Q: The target is a phosphoesterase from Erysipelotrichaceae: MKIVVISDNHGRVEPLQEILQYHQDADVFIHCGDSELPVEYLSGYVAVRGNNDFYAELPDYRVLDLGEHRILVAHGHRLMFLDNRELLVNKAKSLDCDIVCFGHTHVFESRCIDNIYLVNPGSISRNRDGSAPCYAIITIEGDSIDIERKEYVLGCKF

The starting binder is a nanobody, numbered sequentially along its chain: QVQLVETGGGLVQPGGSLRLSCTASGFFFEYAVMNWVRQAPGKGLEWLSLINTIEDTTSYADSVKGRFTISRDNAKNTLYLQMNSLQPDDTAVYFCARGVPLGGDPQSQFYFHWGQGTQVTVSS

Here is the predicted structure of the unmutated complex.
């Protein structure tokens, strides 16, 4: 199973479309918020509200049931303080999720806390750590979960 | 391994109704954008309607808005098209497709998977 996770495009449309077209073998496309676009542009994405999504009718979080795994999708702006992830982890536990996809920080993050995988794809537009725009691929095969950072280089041949 | 199988086509009189079904397998149906598309005799493909992931939103072409209703049953992996007030111009092969709109334009679609189609004929 292949899951593509993007976040924080901040009004840029092209990355969303290019990711859908490039990853045709993906089972699920997740957007962790701060699209700053009308919901029509989020077709094909399981999307949530970020702190800059003022007018879109998006939920604050979603739970994806994939059988053996459950994914909490949330932007995280109300569930984080600095480097503390305790609120994200506690919300995932309360919803029986073993994977959390979040955004907000514009910094790629992949780690495991209390047997819960925390995945921030970074920003597909601009990262705050100076790294290239990026996203994440989650590959699930049986009991194996692999999380890969991908640089966004589509369309404009950066 | 992906299959989309349309059923429920046939001959119907003008003003009549028909319900199409599409059974899906080989992908996570609930998380896919699903579409109905038709091809009238001697014409190109016409996008009719989509239903977004997790049944959040629907969209319709102007030619069918108010007459056709798209719906899905994720427990049965089945997509539906309820077609009311059918007219001779609705005569076509109707396809079920997994695909996504480009640039927020439902008329501009990129399609991953297609069904084989089902014939709908509207005639006296």
């Amino acid at each position: 199973m292949k899951i593509v996770v993007i976040s924080d495009n901040h009004g840029r449309v092209e990355p969303l479309q290019e990711i859908l077209q490039y990853h045709q073998d993906a089972d699920v496309f997740i957007h962790c918020g701060d699209s700053e676009l009308p919901v029509e542009y989020l077709s094909g994405y399981v999307a949530v509200r970020g702190n800059n999504d003022f007018y879109a009718e998006l939920p604050d979080y979603r739970v994806l049931d994939l059988g053996e795994h459950r994914i909490l999708v949330a932007h995280g702006h109300r569930l984080m303080f600095l480097d503390n992830r305790e609120l994200l982890v506690n919300k995932a536990k309360s919803l029986d999720c073993d994977i959390v996809c979040f955004g907000h920080t514009h910094v790629f993050e992949s780690r495991c806390i209390d047997n819960i995988y925390l995945v921030n794809p970074g920003s597909i537009s601009r990262n705050r750590d100076g790294s290239a725009p990026c996203y994440a691929i989650i590959t699930i095969e049986g009991d194996s979960i692999d999380i890969e950072r991908k640089e966004y280089v589509l369309g404009c041949k950066f | 391994q992906v299959q989309l199988v349309e059923t429920g086509g046939g001959l119907v009189q003008p003003g009549g109704s028909l319900r199409l079904s599409c059974t899906a397998s080989g992908f996570f149906f609930e998380y896919a954008v699903m579409n109905w598309v038709r091809q009238a005799p001697g014409k190109g493909l016409e996008w009719l309607s989509l239903i977004n992931t997790i049944e959040d939103t629907t969209s319709y072409a102007d030619s069918v808005k108010g007459r056709f209703t798209i719906s899905r049953d994720n427990a049965k992996n089945t997509l539906y098209l309820q077609m009311n007030s059918l007219q001779p111009d609705d005569t076509a092969v109707y396809f079920c497709a997994r695909g996504v709109p480009l640039g927020g334009d439902p008329q501009s679609q990129f399609y991953f998977h297609w069904g084989q189609g089902t014939q709908v004929t509207v005639s006296s």

A: All structures and outcomes here are computed predictions, untested by experiment.

Q: The first design makes the swap Y31F in the binder's CDR1. The tyrosine touches target V28, L64 and L66 and hydrogen-bonds to the D65 backbone. Is this variant predicted to bind more strongly?

A: No, it appears comparable, so the starting binder remains the parent. Phenylalanine touches target V46, L64 and L66, and binder V33 picks up target S43. The hydrogen bond disappears, suggesting the hydroxyl is dispensable.

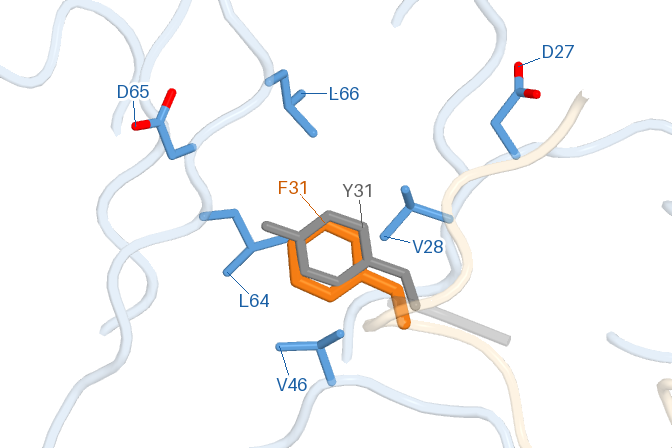
Y31F near target V28, V46, L64, D65 and L66, with the old side chain gray, the new one orange and target residues blue. Throughout, dashed lines are the polar contacts of just the one model drawn; the text goes by what most predictions agree on, which may be fewer bonds.

Q: In CDR2, binder N52 rests against target S43 and hydrogen-bonds to it. After N52E, does predicted binding go down?

A: No, it goes up, and this design becomes the parent. Glutamate keeps that hydrogen bond, while binder L102 loses target Q21. The contacts don't explain the gain, though a carboxylate may accept the serine's hydrogen bond better.

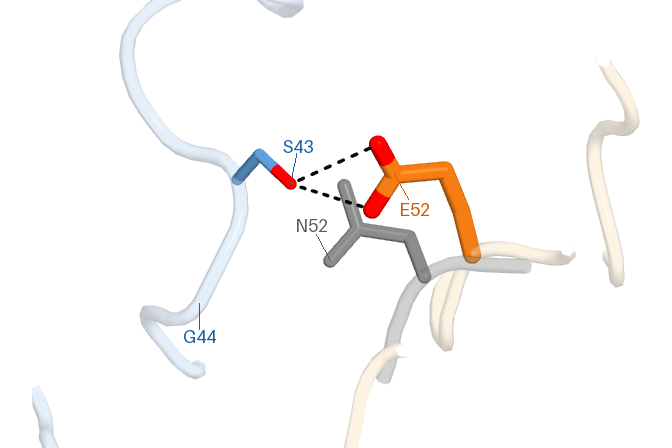
N52E beside target S43 and G44.

Q: Binder F110, in CDR3, lies against target Q21 and Q24. How do the predictions sort F110Q: stronger binder, weaker binder or no change?

A: Weaker binder. Glutamine keeps target Q21 but loses Q24. The ring's broad face probably covers these side chains better, and a new salt bridge from binder E55 to target R62 doesn't compensate.

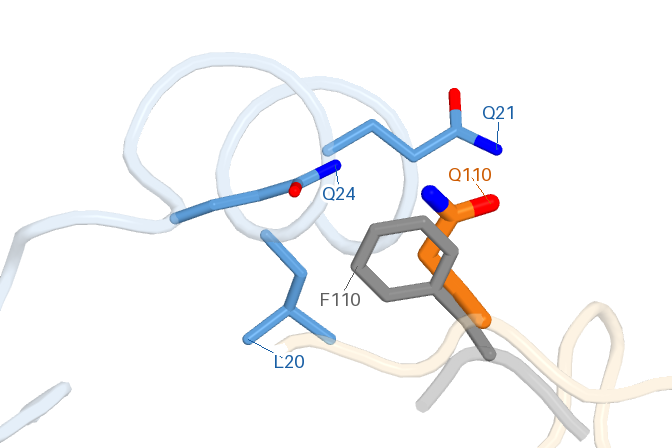
F110Q with target L20, Q21 and Q24.

Q: Nearby, binder F112 nestles against target L20, Q24 and F29. Is F112R expected to bind more tightly?

A: No, it appears to bind far more weakly. Arginine hydrogen-bonds to the target backbone at Q24 and A26, and binder F28 loses target D27. Polar bonds seem a poor substitute for covering the target's hydrophobic L20 and F29.

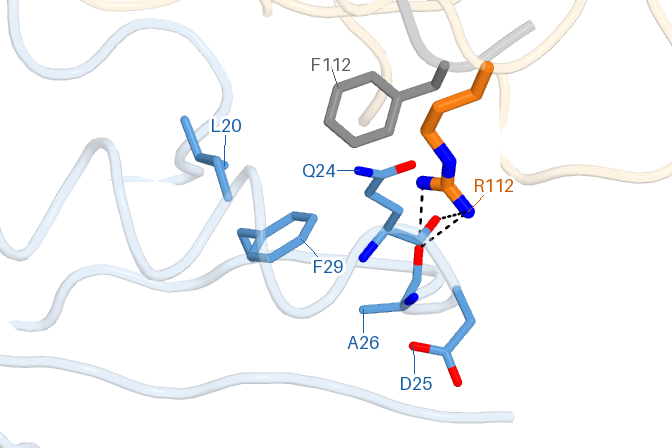
F112R among target L20, Q24, A26 and F29.

Q: The parent's E52 hydrogen-bonds to target S43. Does shortening it with E52D lower predicted binding?

A: No, it stays level, and the parent keeps E52. Aspartate touches target S43 and makes the hydrogen bond too, while binder L102 regains target Q21. The acidic group apparently matters more than its reach.

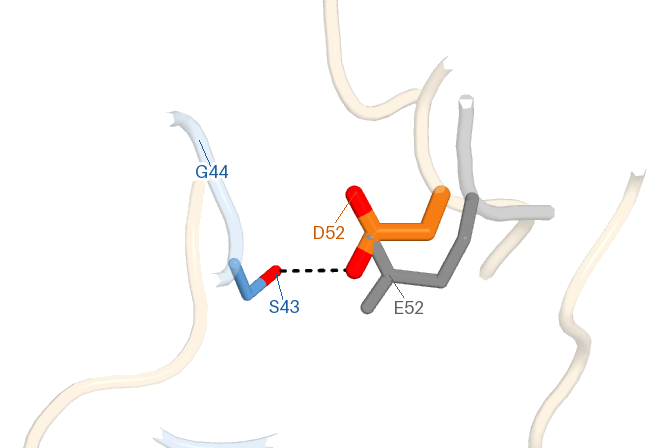
E52D next to target S43 and G44.

Q: In CDR3, binder V100 contacts target S43. Is V100I modelled as stronger, weaker or unchanged?

A: Weaker. Isoleucine reaches target L20 and G44 instead, and binder Y31 trades target V46 for V28. Room may be limited, so that even one extra carbon shifts the fit.

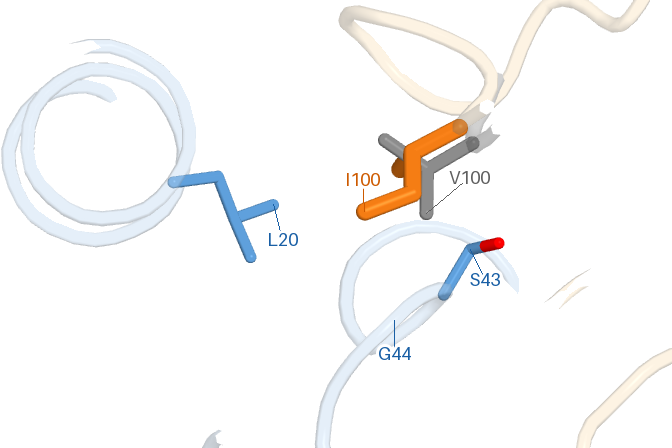
V100I with target L20, S43 and G44.

Q: V100K replaces the same valine beside target S43 with lysine. Is stronger binding predicted?

A: No, it appears far weaker. The binder cannot be placed reliably, so its contacts are unknown. A long, charged side chain may be hard to accommodate where it must shed water.

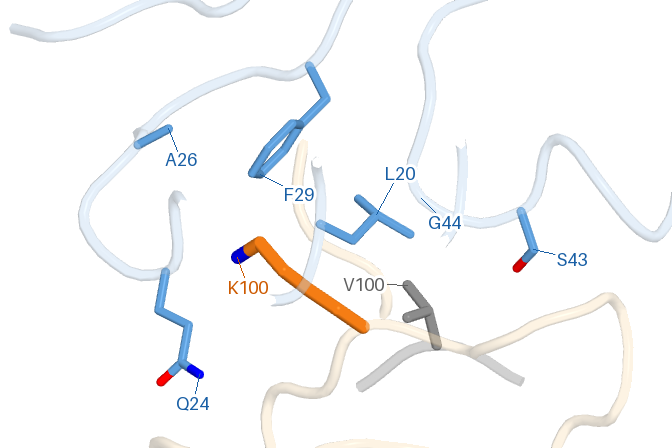
V100K near target L20, Q24, F29 and S43.

Q: Binder T53, in CDR2, only grazes target R62. Does predicted binding fall with T53I?

A: No, it rises, and the swap joins the parent. Isoleucine settles against target G44. Binder Y31 gains target V28, binder I54 gains target V46, and binder E55 forms a salt bridge with target R62. A nonpolar side chain against the glycine's accessible backbone plausibly seats the whole loop better.

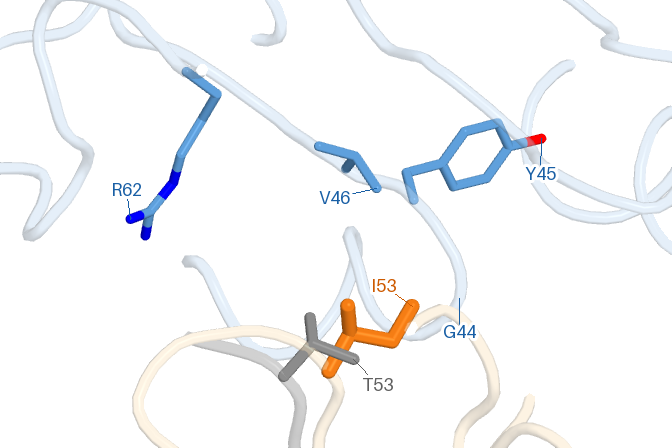
T53I alongside target G44, Y45, V46 and R62.

Q: Binder G103, in CDR3, has only glancing contact with target Q17 and Y41. Which predicted bin fits G103H: stronger, weaker or no change?

A: No change, so glycine stays. Histidine merely brushes target V13, Q17 and Y41, and binder Y31 loses its hydrogen bond to target D65. The added ring probably buries too little surface to matter.

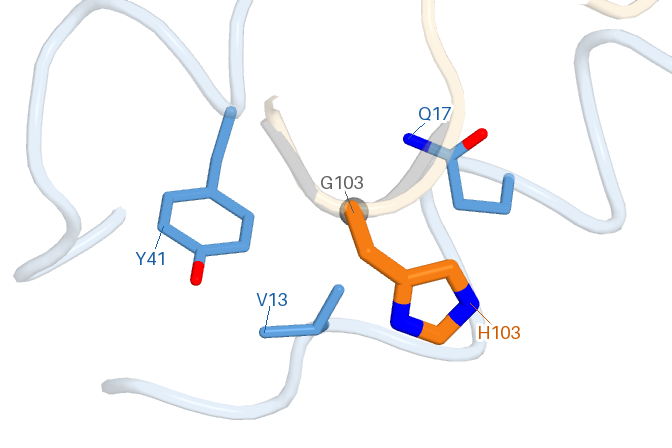
G103H near target V13, Q17 and Y41.

Q: In the current parent, V100 just skims target L20, S43 and G44. Is V100N predicted to bind more strongly?

A: No, it appears comparable, and valine stays. Asparagine touches target L20 and hydrogen-bonds to the S43 backbone. It seems compact enough to fit, with the bond perhaps only repaying the cost of burying an amide.

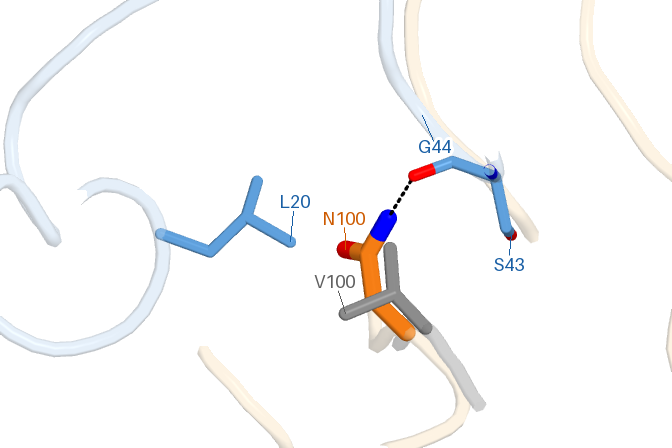
V100N beside target L20, S43 and G44.

Q: F112S puts serine in place of the binder ring that meets target L20, Q24 and F29. Does expected binding drop?

A: Yes, sharply. Serine makes no lasting contact. Binder F28 loses target D27 and binder F110 loses target Q21, although binder P101 and L102 gain contacts. With arginine also faring badly, the large hydrophobic ring looks like an anchor.

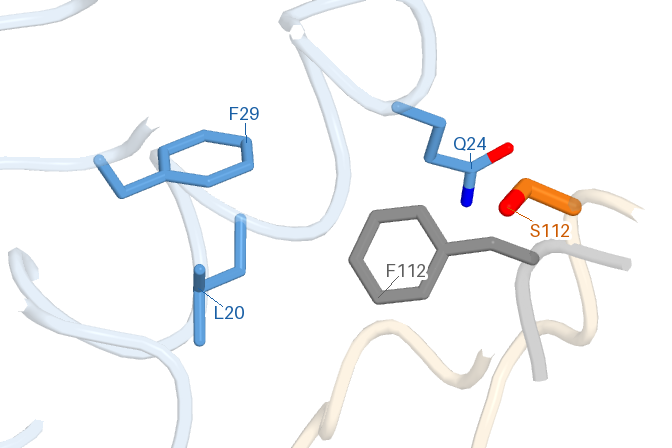
F112S with target L20, Q24 and F29.

Q: Binder P101, in CDR3, leans on target S43. Is P101N computed to be stronger, weaker or unchanged?

A: Stronger, making this the new parent. Asparagine hardly reaches target E40 and S43, but the backbone of binder L102 gains a hydrogen bond to target Q17. Exchanging rigid proline for a flexible, neutral residue may let the loop settle better.

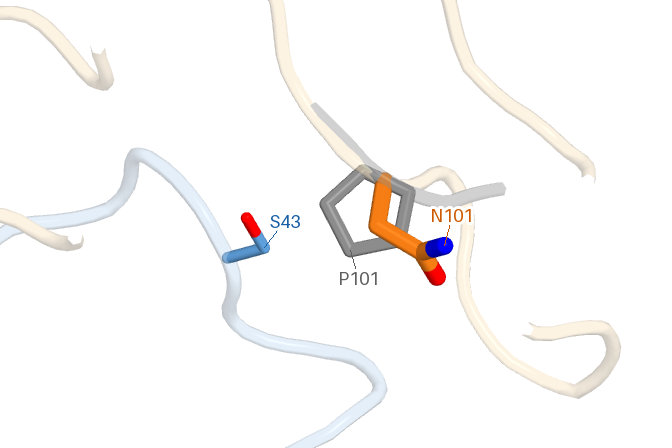
P101N beside target S43.

Q: Binder L102 now rests on target Q17 as well as making that backbone bond. Is L102P predicted to strengthen binding?

A: No, binding appears weaker. Proline still touches target Q17, but the bond is gone, possibly because proline restricts the backbone and has no amide hydrogen to donate. Binder F112 also loses target L20, and a new bond between the backbones of binder G103 and target E40 doesn't make up the difference.

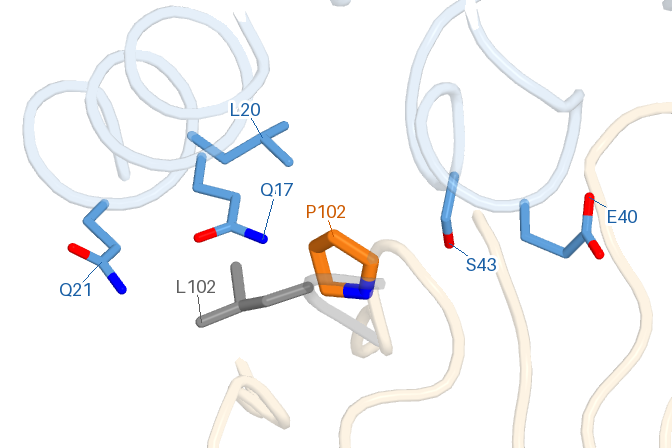
L102P among target Q17, L20, Q21 and E40.

Q: F110G removes the binder side chain covering target Q21 and Q24. Does modelled binding decline?

A: Yes, it declines. Glycine holds no stable contact, binder L102 loses its bond to target Q17, and binder F112 loses target F29, though binder I53 gains target Y45. The ring may help position the rest of CDR3.

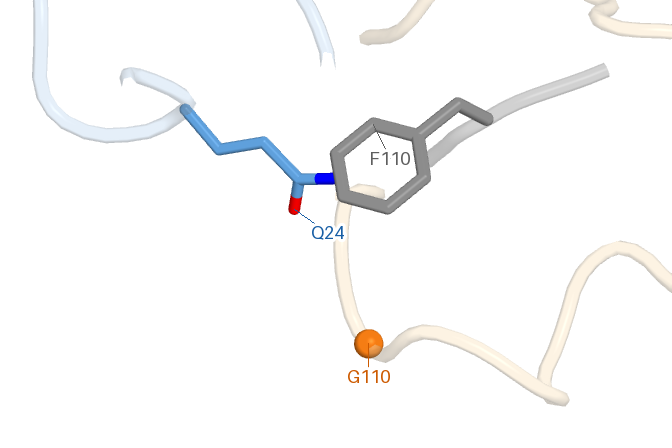
F110G near target Q24, with the old binder overlaid on the new pose.

Q: The parent's N101 lightly brushes target E40 and S43. Where do the predictions put N101D: stronger, weaker or no change?

A: Weaker, by a wide margin. Aspartate makes the same faint contacts, so these don't explain it. Repulsion between the new negative charge and target E40 is one plausible cause.

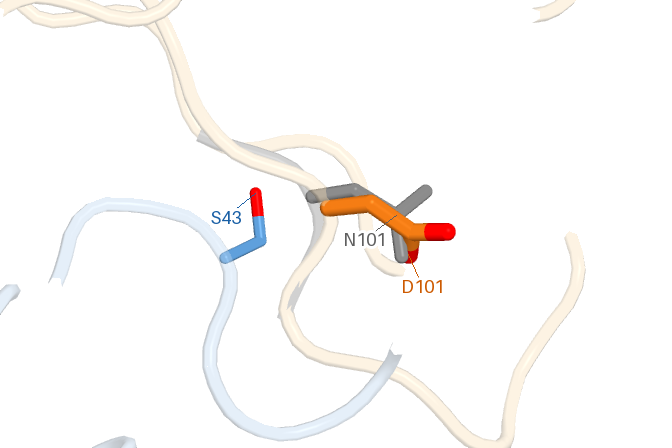
N101D next to target S43.

Q: Back in CDR1, binder Y31 sits among target V28, V46, L64 and L66. Is Y31W expected to bind more strongly?

A: No, it appears to bind much more weakly. Tryptophan retains only target V46 and L64, and binder F28 loses target L66. The double ring is probably too bulky to sit well in this hydrophobic patch.

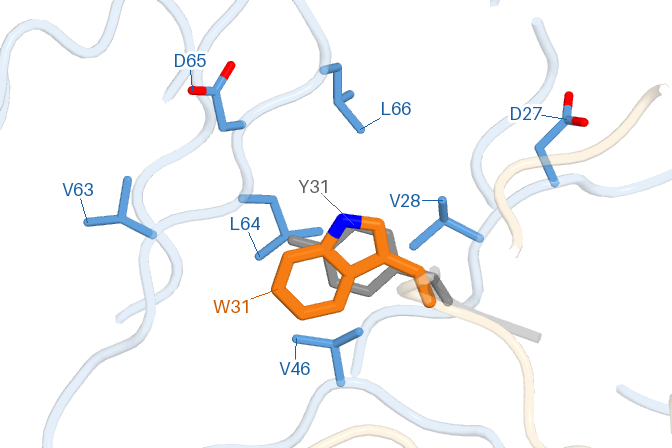
Y31W among target V28, V46, L64 and L66.

Q: Which design comes out best overall?

A: The one carrying N52E, T53I and P101N. It is predicted to bind far better than the start, with a confidently modelled interface.

Its sequence is: QVQLVETGGGLVQPGGSLRLSCTASGFFFEYAVMNWVRQAPGKGLEWLSLIEIIEDTTSYADSVKGRFTISRDNAKNTLYLQMNSLQPDDTAVYFCARGVNLGGDPQSQFYFHWGQGTQVTVSS

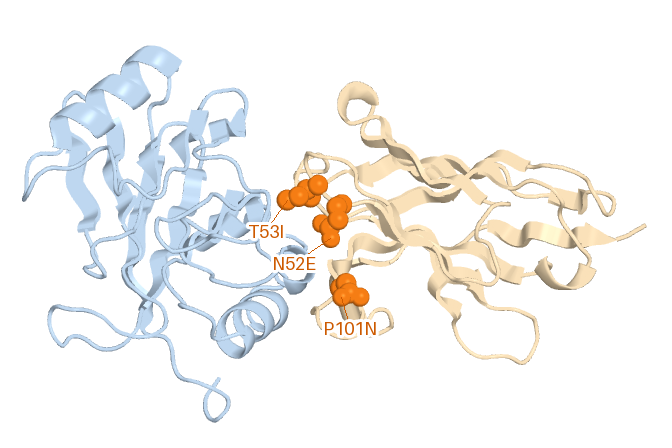
The final complex, with the target pale blue, the binder pale orange and the side chains from N52E, T53I and P101N as orange spheres.

Q: What does this target want from a binder?

A: The predictions favor aromatic rings at three binder positions: tyrosine or phenylalanine at 31 against target V28, V46, L64 and L66, phenylalanine at 112 against target L20, Q24 and F29, and phenylalanine at 110 over target Q21 and Q24.

In CDR2, they favor either acidic residue at 52 for target S43, and isoleucine at 53 against target G44 and V46. In CDR3, they favor compact valine or asparagine at 100, neutral asparagine at 101, and a backbone at 102 that can hydrogen-bond to target Q17. Binder F28, I54, E55 and R98 also contact the target, but no swap tests them.

The changes to avoid, as modelled, are tryptophan at 31, isoleucine or lysine at 100, aspartate at 101, proline at 102, and loss of the ring at 110 or especially 112.